# Designing a minibinder for the Mrr-like N-terminal domain-containing protein of a Poribacteria restriction system

Target sequence: MNQARLPTKAQLEDKIIEVLLKNRLKNGRDAYMSGPNIGRKIGTYRQPYNTRASDPLSRIHYDILRRLKNEGRVEHSERIGWRLTETEYNGLTLNE

Starting binder sequence: NLQQLLEDLEEEEEEEEAEEAEEANKPVTESDLIESAGSFLENISLFLKAPSPEEAEIYLRRVIRLGERLLRRIRRFLAQNA

Here is the predicted structure of the unmutated complex.
Amino acid sequence: MNQARLPTKAQLEDKIIEVLLKNRLKNGRDAYMSGPNIGRKIGTYRQPYNTRASDPLSRIHYDILRRLKNEGRVEHSERIGWRLTETEYNGLTLNE
Amino acid sequence: NLQQLLEDLEEEEEEEEAEEAEEANKPVTESDLIESAGSFLENISLFLKAPSPEEAEIYLRRVIRLGERLLRRIRRFLAQNA
């Protein structure tokens, strides 16, 4: 069994995509997941009170999410959180 | 719980400020302003629907922050077109 946790940004990106895909499949097309909950789900969240300066690993998923947003793979609502774009979702599910 | 909500909102606010700082050299579009205004209005709705005075205060703080961000975006948009 693979004992490695998500140690690279690329592996964390795959986990984020998986988490958002599962969220959409479970809770519907319109479901978002908050940034803090994404951090909890991928295992980078360390403690309730962190800053980017004091614990950058606990915030690394935001760097990845912003890059994915710039690539058109996720979208962000300041009210609610993050979800896959329709384009990304279709790409993930059409190859199955 | 209320403490986790406060901590989550503080985290999100810090990250949204970092995102805004990364965008400082990019043009602000009319679409950006419309989206920002929409977020502001939706958070007013959350404040109005808050189930307790403590949660209402938390959502009101978020509303104030989003209003300040909208104002900054408007000012940047006007400066670009001056």

All structures and outcomes here are computed, not measured, and each effect comes from comparing predicted interfaces.

## p.Ala18Lys

What is the predicted consequence of p.Ala18Lys for target engagement? Probably stronger engagement.

In the binder's first helix, Ala18 grazes target Arg52, whereas lysine grazes target Arg66. Binder Glu11 gains a hydrogen bond to target Tyr45, and binder Glu16 and Glu22 meet target His76 and Arg66. Binder Glu11 also leaves target Pro36, and binder Glu15 loses its salt bridge to Arg52. Since lysine itself touches so little, the benefit may come from the helix settling differently. This variant becomes the running best.

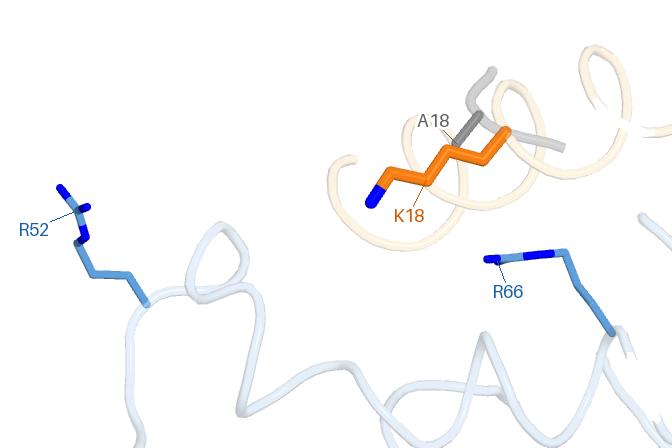
Binder p.Ala18Lys near target Arg52 and Arg66, with the old side chain gray, the new one orange and target residues blue. In every panel, a dashed line is a polar contact in that particular model; the discussion ignores those that don't recur across predictions.

## p.Glu15Gln + p.Arg62Asn

Does p.Glu15Gln + p.Arg62Asn retain, exceed or fall short of the running best's predicted binding? It falls far short, with no reliable placement on the target.

Binder Glu15, in helix 1, lies against target Tyr62 and forms salt bridges with target Arg59 and Arg66. Binder Arg62, in helix 3, only brushes target Glu78 and Arg79. Losing the charge between those arginines is a plausible cause, but the replacements cannot be judged separately.

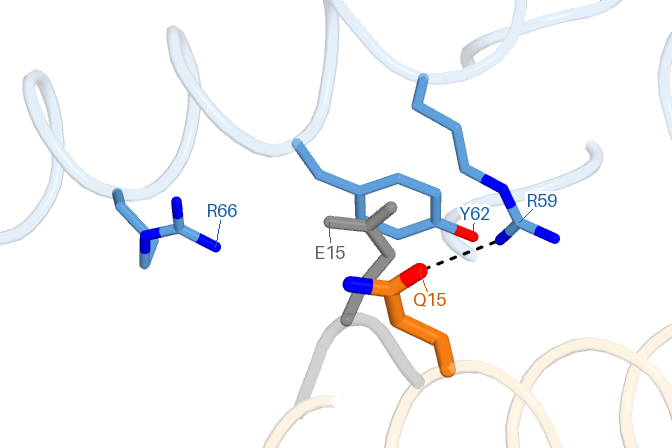
Binder p.Glu15Gln with target Arg59, Tyr62 and Arg66.

## p.Glu42Asp

Should I prioritize p.Glu42Asp when choosing binders to make? There is no particular reason to, as predicted binding is about the same.

Glu42, in the binder's second helix, has no lasting contact with the target. The shorter aspartate forms a salt bridge with target Arg79, but this apparently adds little, and it is not kept.

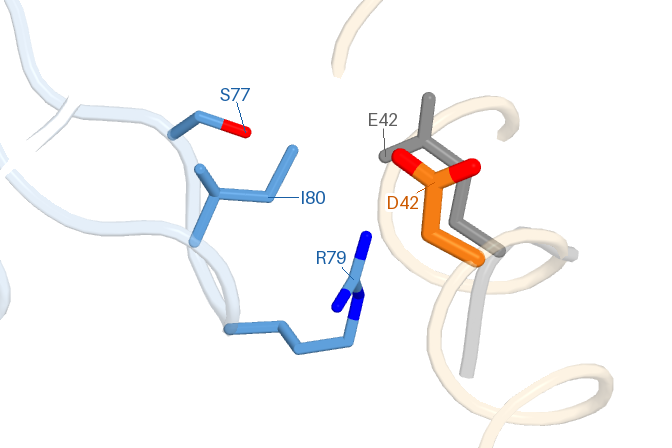
Binder p.Glu42Asp with target Ser77, Arg79 and Ile80.

## p.Glu35Gln

What is the expected binding outcome of p.Glu35Gln? Probably little change.

Binder Glu35, in helix 2, skims target His76 and Ser77. Glutamine hydrogen-bonds to the His76 backbone, as its amide allows, yet brings no clear advantage. The running best stands.

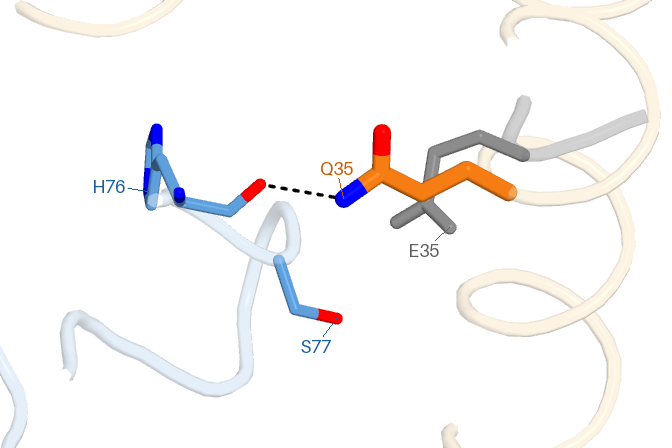
Binder p.Glu35Gln beside target His76 and Ser77.

## p.Asp8Glu + p.Tyr59Arg

Is the effect of p.Asp8Glu + p.Tyr59Arg on predicted affinity positive, negative or null? Strongly negative, and the complex becomes uncertain.

Binder Asp8, in helix 1, rests on target Pro36 and pairs with target Arg40. Glutamate keeps the charge but lengthens the side chain, which might spoil that fit. Binder Tyr59, in helix 3, makes no regular target contact, though replacing it could disturb the binder's fold. Either replacement may be responsible.

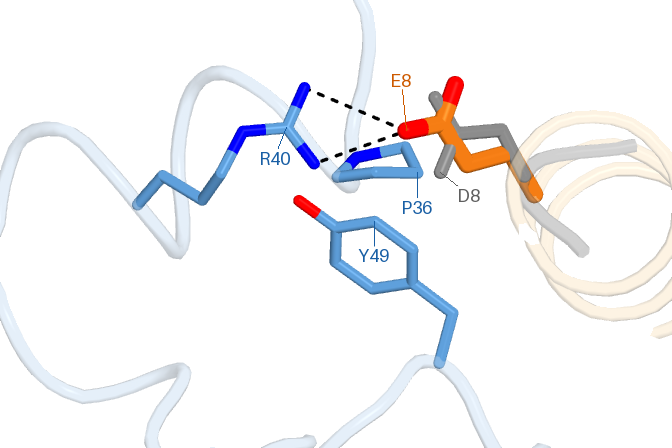
Binder p.Asp8Glu with target Pro36, Arg40 and Tyr49.

## p.Glu11Asn

How is p.Glu11Asn predicted to affect target engagement? It probably weakens it greatly, leaving no dependable binding arrangement.

Binder Glu11, in helix 1, hydrogen-bonds to target Tyr45 and Tyr62 and lies against target Arg59. A long acidic side chain suits tyrosine hydroxyls beside a positive charge. Asparagine is shorter and neutral, so it probably cannot serve the same partners.

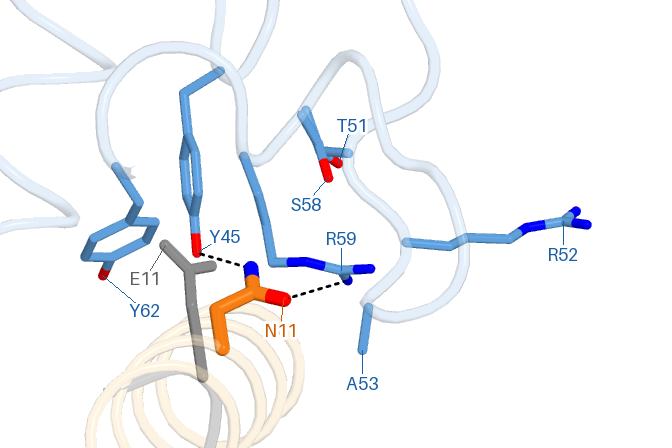
Binder p.Glu11Asn among target residues including Tyr45, Arg59 and Tyr62.

## p.Glu14Ala

Does p.Glu14Ala match, exceed or fall short of the running best in modelled binding? It falls short.

Binder Glu14, in helix 1, forms a salt bridge with target Arg59, which alanine can only graze. Binder Glu16 and Glu22 also lose their close contacts with target His76 and Arg66, although binder Glu11 regains target Pro36. The missing charge pair probably contributes to the decline, and the variant is set aside.

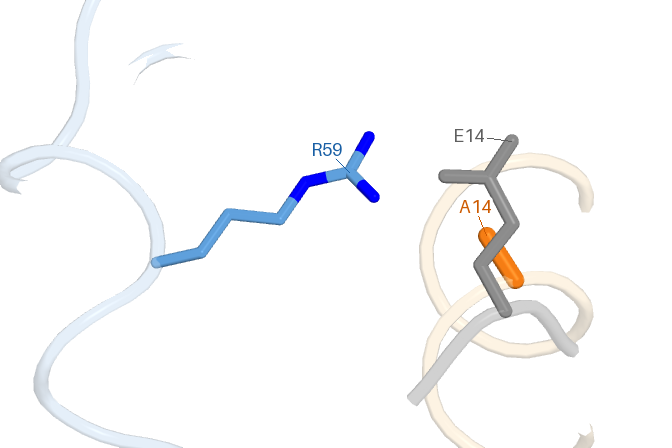
Binder p.Glu14Ala beside target Arg59.

## p.Glu7Ser + p.Glu11Asn

Should I put p.Glu7Ser + p.Glu11Asn high on the list to make? No, predicted binding drops sharply and no convincing complex emerges.

Binder Glu7, early in helix 1, has no stable target contact in the running best. Asparagine at binder position 11 again replaces the partner of target Tyr45 and Tyr62. That replacement alone produces a similar loss, and serine does not rescue it.

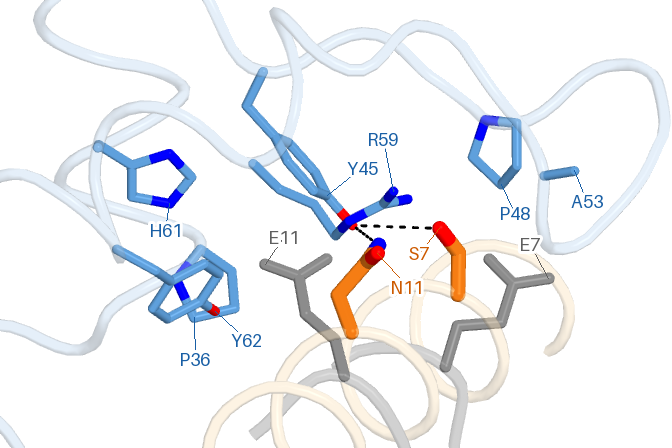
Binder p.Glu7Ser + p.Glu11Asn with target residues including Tyr45, Pro48, Arg59 and Tyr62.

## p.Ser39Leu

What binding outcome is expected from p.Ser39Leu? Probably much the same binding.

Binder Ser39, in helix 2, lightly touches target Ser77 and Glu78. The larger leucine settles against target Glu78 and Arg79, while binder Leu66 loses its contact with Glu78. One nonpolar contact seems to be traded for another, and the running best is unchanged.

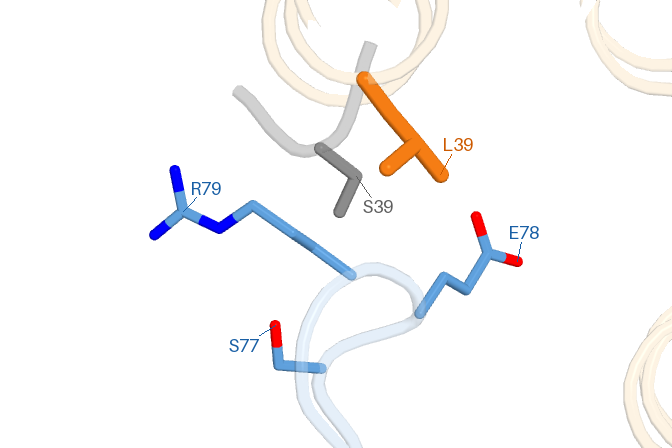
Binder p.Ser39Leu with target Ser77, Glu78 and Arg79.

## p.Glu22Thr + p.Arg62Leu

Is p.Glu22Thr + p.Arg62Leu positive, negative or null for computed affinity? Strongly negative, with the binder's position unresolved.

Binder Glu22, late in helix 1, forms a salt bridge with target Arg66 that threonine cannot make. Binder Arg62 again gives up its light contact with target Glu78 and Arg79. Both variants that replace this arginine fare badly, but both also remove an acid facing target Arg66, so the cause stays open.

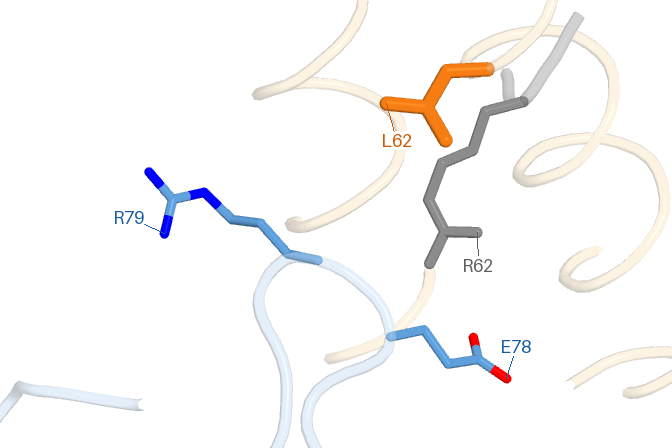
Binder p.Arg62Leu near target Glu78 and Arg79, with the variant laid onto the earlier design's pose.

## p.Glu42Ser

What does p.Glu42Ser do to predicted target engagement? Probably very little.

Unlike the glutamate it replaces, binder Ser42 sits against target Ile80. Binder Glu13 and Glu16 also meet target Arg79, the latter through a salt bridge. These gains give no clear advantage, so serine is not kept. With glutamate, aspartate and serine faring alike, position 42 appears tolerant.

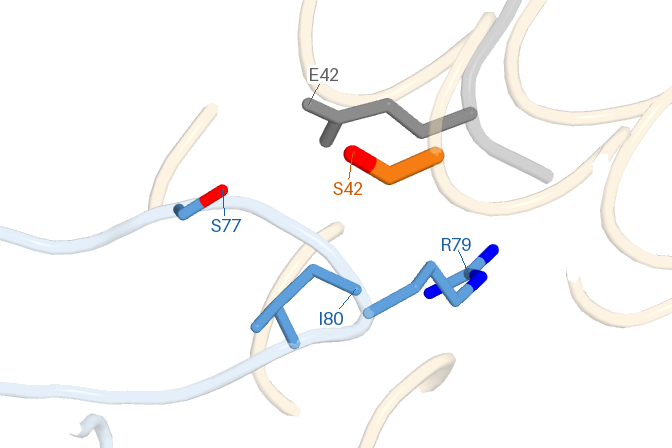
Binder p.Glu42Ser with target Ser77, Arg79 and Ile80.

## p.Glu12Phe

Does p.Glu12Phe retain, exceed or fall short of the binding computed for the running best? It falls far short, and no trustworthy complex is found.

Binder Glu12, in helix 1, rests against target Pro36. Aromatic rings can stack well on proline, but phenylalanine may be too bulky here, or may remove a useful polar group.

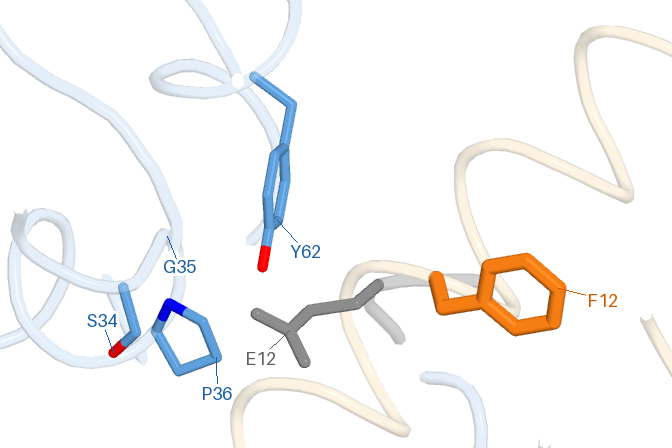
Binder p.Glu12Phe with target Ser34, Gly35, Pro36 and Tyr62.

## p.Asp8Asn

Does p.Asp8Asn deserve priority among binders to make? No, predicted binding falls steeply and the docking becomes unreliable.

Asparagine is nearly the shape of binder Asp8 and could plausibly still fit against target Pro36. It lacks the charge for a salt bridge with target Arg40, however, which suggests that this charge helps anchor helix 1.

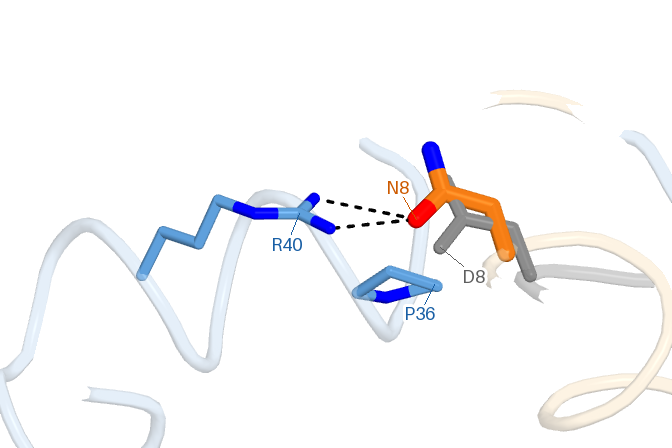
Binder p.Asp8Asn with target Pro36 and Arg40.

## p.Glu11Lys + p.Glu42Asp

What is the expected outcome of p.Glu11Lys + p.Glu42Asp? Probably greatly diminished binding, with no well-defined complex.

Aspartate at binder position 42 makes little difference alone, so suspicion falls on binder Lys11. It puts a positive charge beside target Arg59 and cannot accept hydrogen bonds from target Tyr45 and Tyr62 as glutamate can.

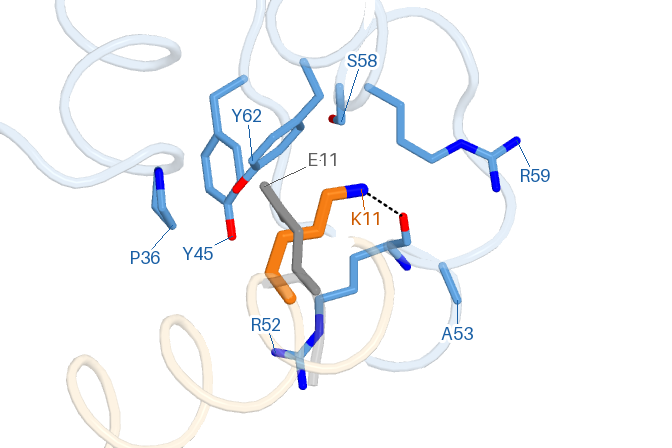
Binder p.Glu11Lys among target residues including Tyr45, Arg59 and Tyr62.

## p.Leu9Glu + p.Glu14Ala

Is the predicted effect of p.Leu9Glu + p.Glu14Ala on affinity positive, negative or null? Positive.

Binder Leu9, in helix 1, has no consistent target contact, whereas glutamate forms a salt bridge with target Arg79. Binder Ala14 again gives up the salt bridge to target Arg59. Elsewhere, binder Glu12 gains a hydrogen bond to target Tyr62 and binder Gln4 meets target Arg40, while binder Glu19 loses its hold on target Arg66 and Lys69.

Because p.Glu14Ala alone is unfavorable in the same background, Glu9 probably supplies the benefit. Both replacements join Lys18 in the running best.

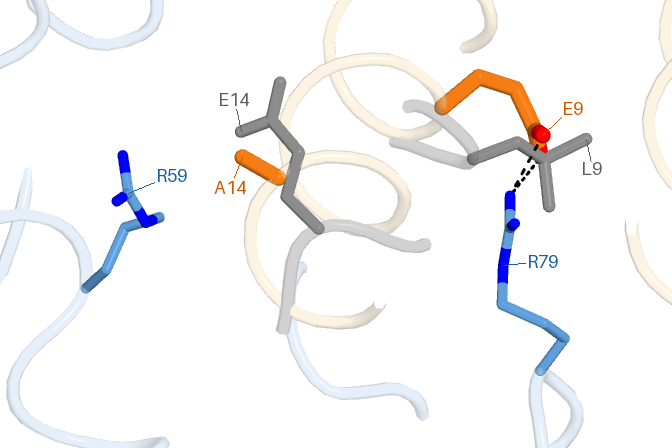
Binder p.Leu9Glu + p.Glu14Ala with target Arg59 and Arg79.

## p.Glu15Gln + p.Ser36Arg

What consequence is predicted for p.Glu15Gln + p.Ser36Arg? Probably weaker engagement.

Binder Gln15 stays against target Tyr62, but the salt bridges to target Arg59 and Arg66 give way to a hydrogen bond with Arg66. In binder helix 2, Ser36 only skims target Glu78, while arginine forms a salt bridge with it. Binder Glu11 also loses its hydrogen bond to Tyr62. The new charge pair may not repay these losses, though neither replacement is tested alone. Neither is kept.

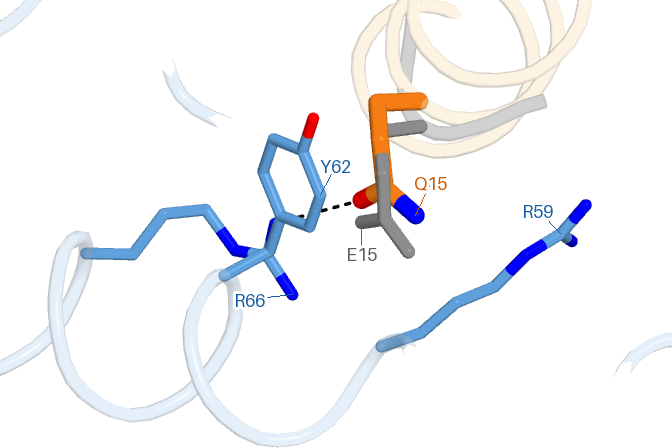
Binder p.Glu15Gln with target Arg59, Tyr62 and Arg66.

## p.Glu11Lys + p.Glu13Phe

Does p.Glu11Lys + p.Glu13Phe keep, exceed or fall short of the running best's predicted binding? It falls far short, with no credible placement.

Binder Glu11 now lies against target Pro36, Arg59 and Tyr62, hydrogen-bonding to the tyrosine, while binder Glu13 just reaches target Arg79. Reversing the charge at position 11 is the likelier problem, but an effect of phenylalanine cannot be excluded.

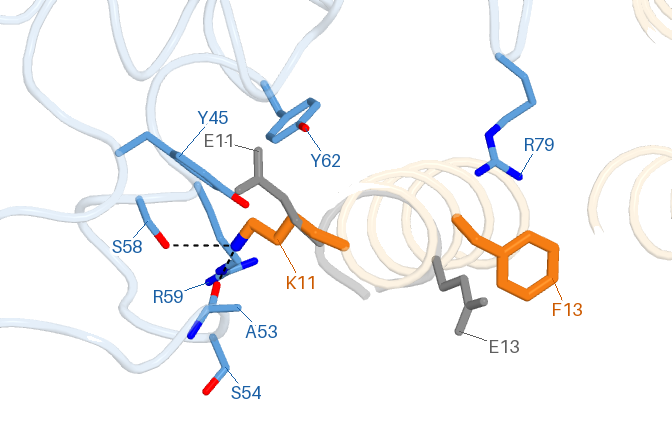
Binder p.Glu11Lys + p.Glu13Phe with target residues including Tyr45, Arg59, Tyr62 and Arg79.

## p.Glu12Gln + p.Ser39Ala

Should I prioritize p.Glu12Gln + p.Ser39Ala? Yes, predicted binding rises.

Binder Gln12 remains against target Pro36 and Arg79, but loses glutamate's salt bridge to Arg79 and hydrogen bond to target Tyr62. Binder Ala39 touches target Glu78, as serine does. Binder Glu13 now pairs with Arg79, and binder Glu16 regains target His76, while binder Lys18 loses both a salt bridge to target Asp63 and an unfavorable closeness to target Arg66.

These exchanges do not clearly explain the gain, and neither replacement can be credited alone. They do suggest that position 12 can do without a charge, making bulk the likelier trouble with phenylalanine. Both replacements enter the running best.

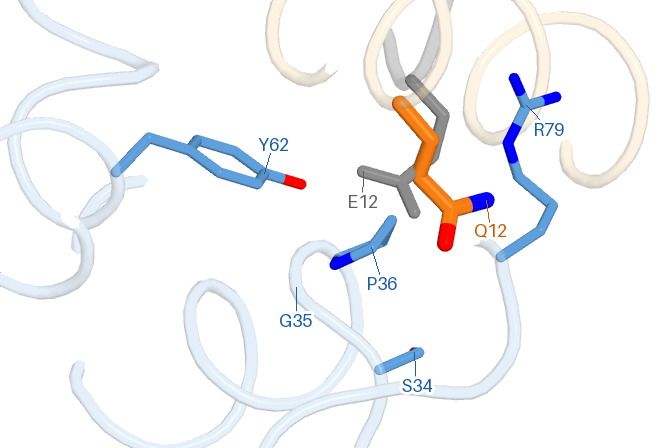
Binder p.Glu12Gln with target residues including Pro36, Tyr62 and Arg79.

## p.Glu11Lys

What is the expected binding outcome of p.Glu11Lys? Probably far poorer binding, with no secure position on the target.

Binder Glu11 hydrogen-bonds to target Tyr45 and Tyr62 and nestles against target Arg59. Here lysine is the only change, so it is enough to cause the loss. Together with the asparagine result, this suggests that the site needs glutamate's negative charge, its reach, or both.

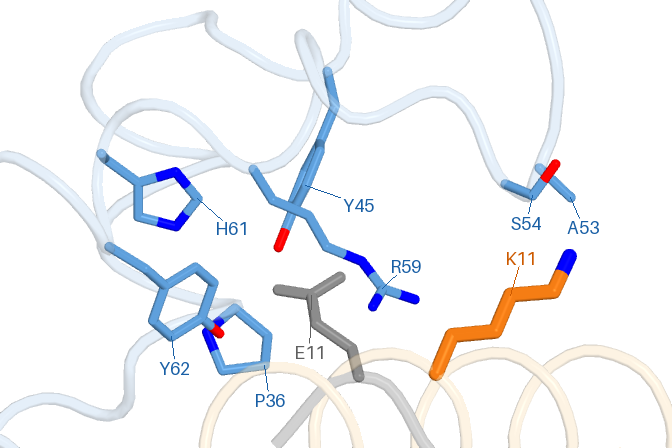
Binder p.Glu11Lys with target residues including Tyr45, Arg59 and Tyr62, with the variant laid onto the earlier design's pose.

## What this target wants from a binder

The best design overall carries p.Leu9Glu + p.Glu12Gln + p.Glu14Ala + p.Ala18Lys + p.Ser39Ala. It is predicted to bind far better than the starting design, with a confidently modelled interface.

Final binder sequence: NLQQLLEDEEEQEAEEEKEEAEEANKPVTESDLIESAGAFLENISLFLKAPSPEEAEIYLRRVIRLGERLLRRIRRFLAQNA

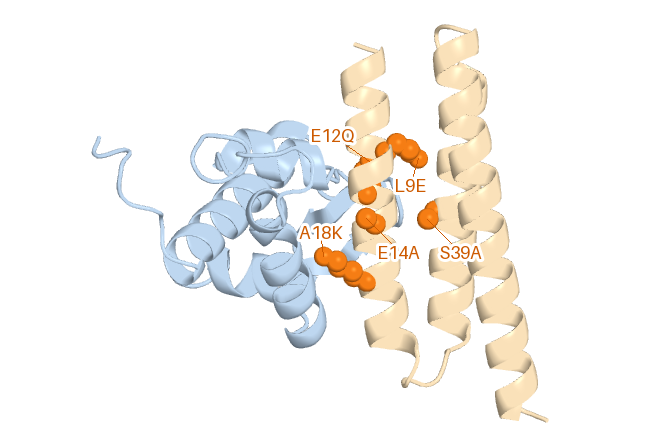
The final complex, with the target pale blue, the binder pale orange and side chains that differ from the start shown as orange spheres.

The predictions favor an acidic first helix laid along the target's basic residues and tyrosines. The clearest preferences, each supported by single replacements, are binder Asp8 against target Pro36 and Arg40, and binder Glu11 against target Tyr45, Arg59 and Tyr62. Binder Glu15, between target Arg59 and Arg66, also looks worth keeping, although it is only replaced in combination.

Binder Glu9, Glu13 and Glu16 gather around target Arg79. Farther along the helix, binder Glu19, Glu22 and Glu23 engage target Arg66, Lys69 and His76. Helix 3 supplies the opposite charge, with binder Arg69 and Arg73 pairing with target Glu78 and binder Leu66 resting against it.

At binder position 12, the models favor a slender polar side chain, glutamine or glutamate, against target Pro36. Lysine is favored over alanine at position 18, perhaps indirectly. Ala14 is carried along without evidence that it helps, and positions 35, 39 and 42 in helix 2 tolerate the replacements tried, although new contacts there bring no clear gain on their own.

The predictions argue against neutralizing binder Asp8, putting asparagine or lysine at position 11, or placing a bulky aromatic ring at position 12. Less decisively, they also advise caution in replacing binder Glu15, Glu22, Tyr59 or Arg62.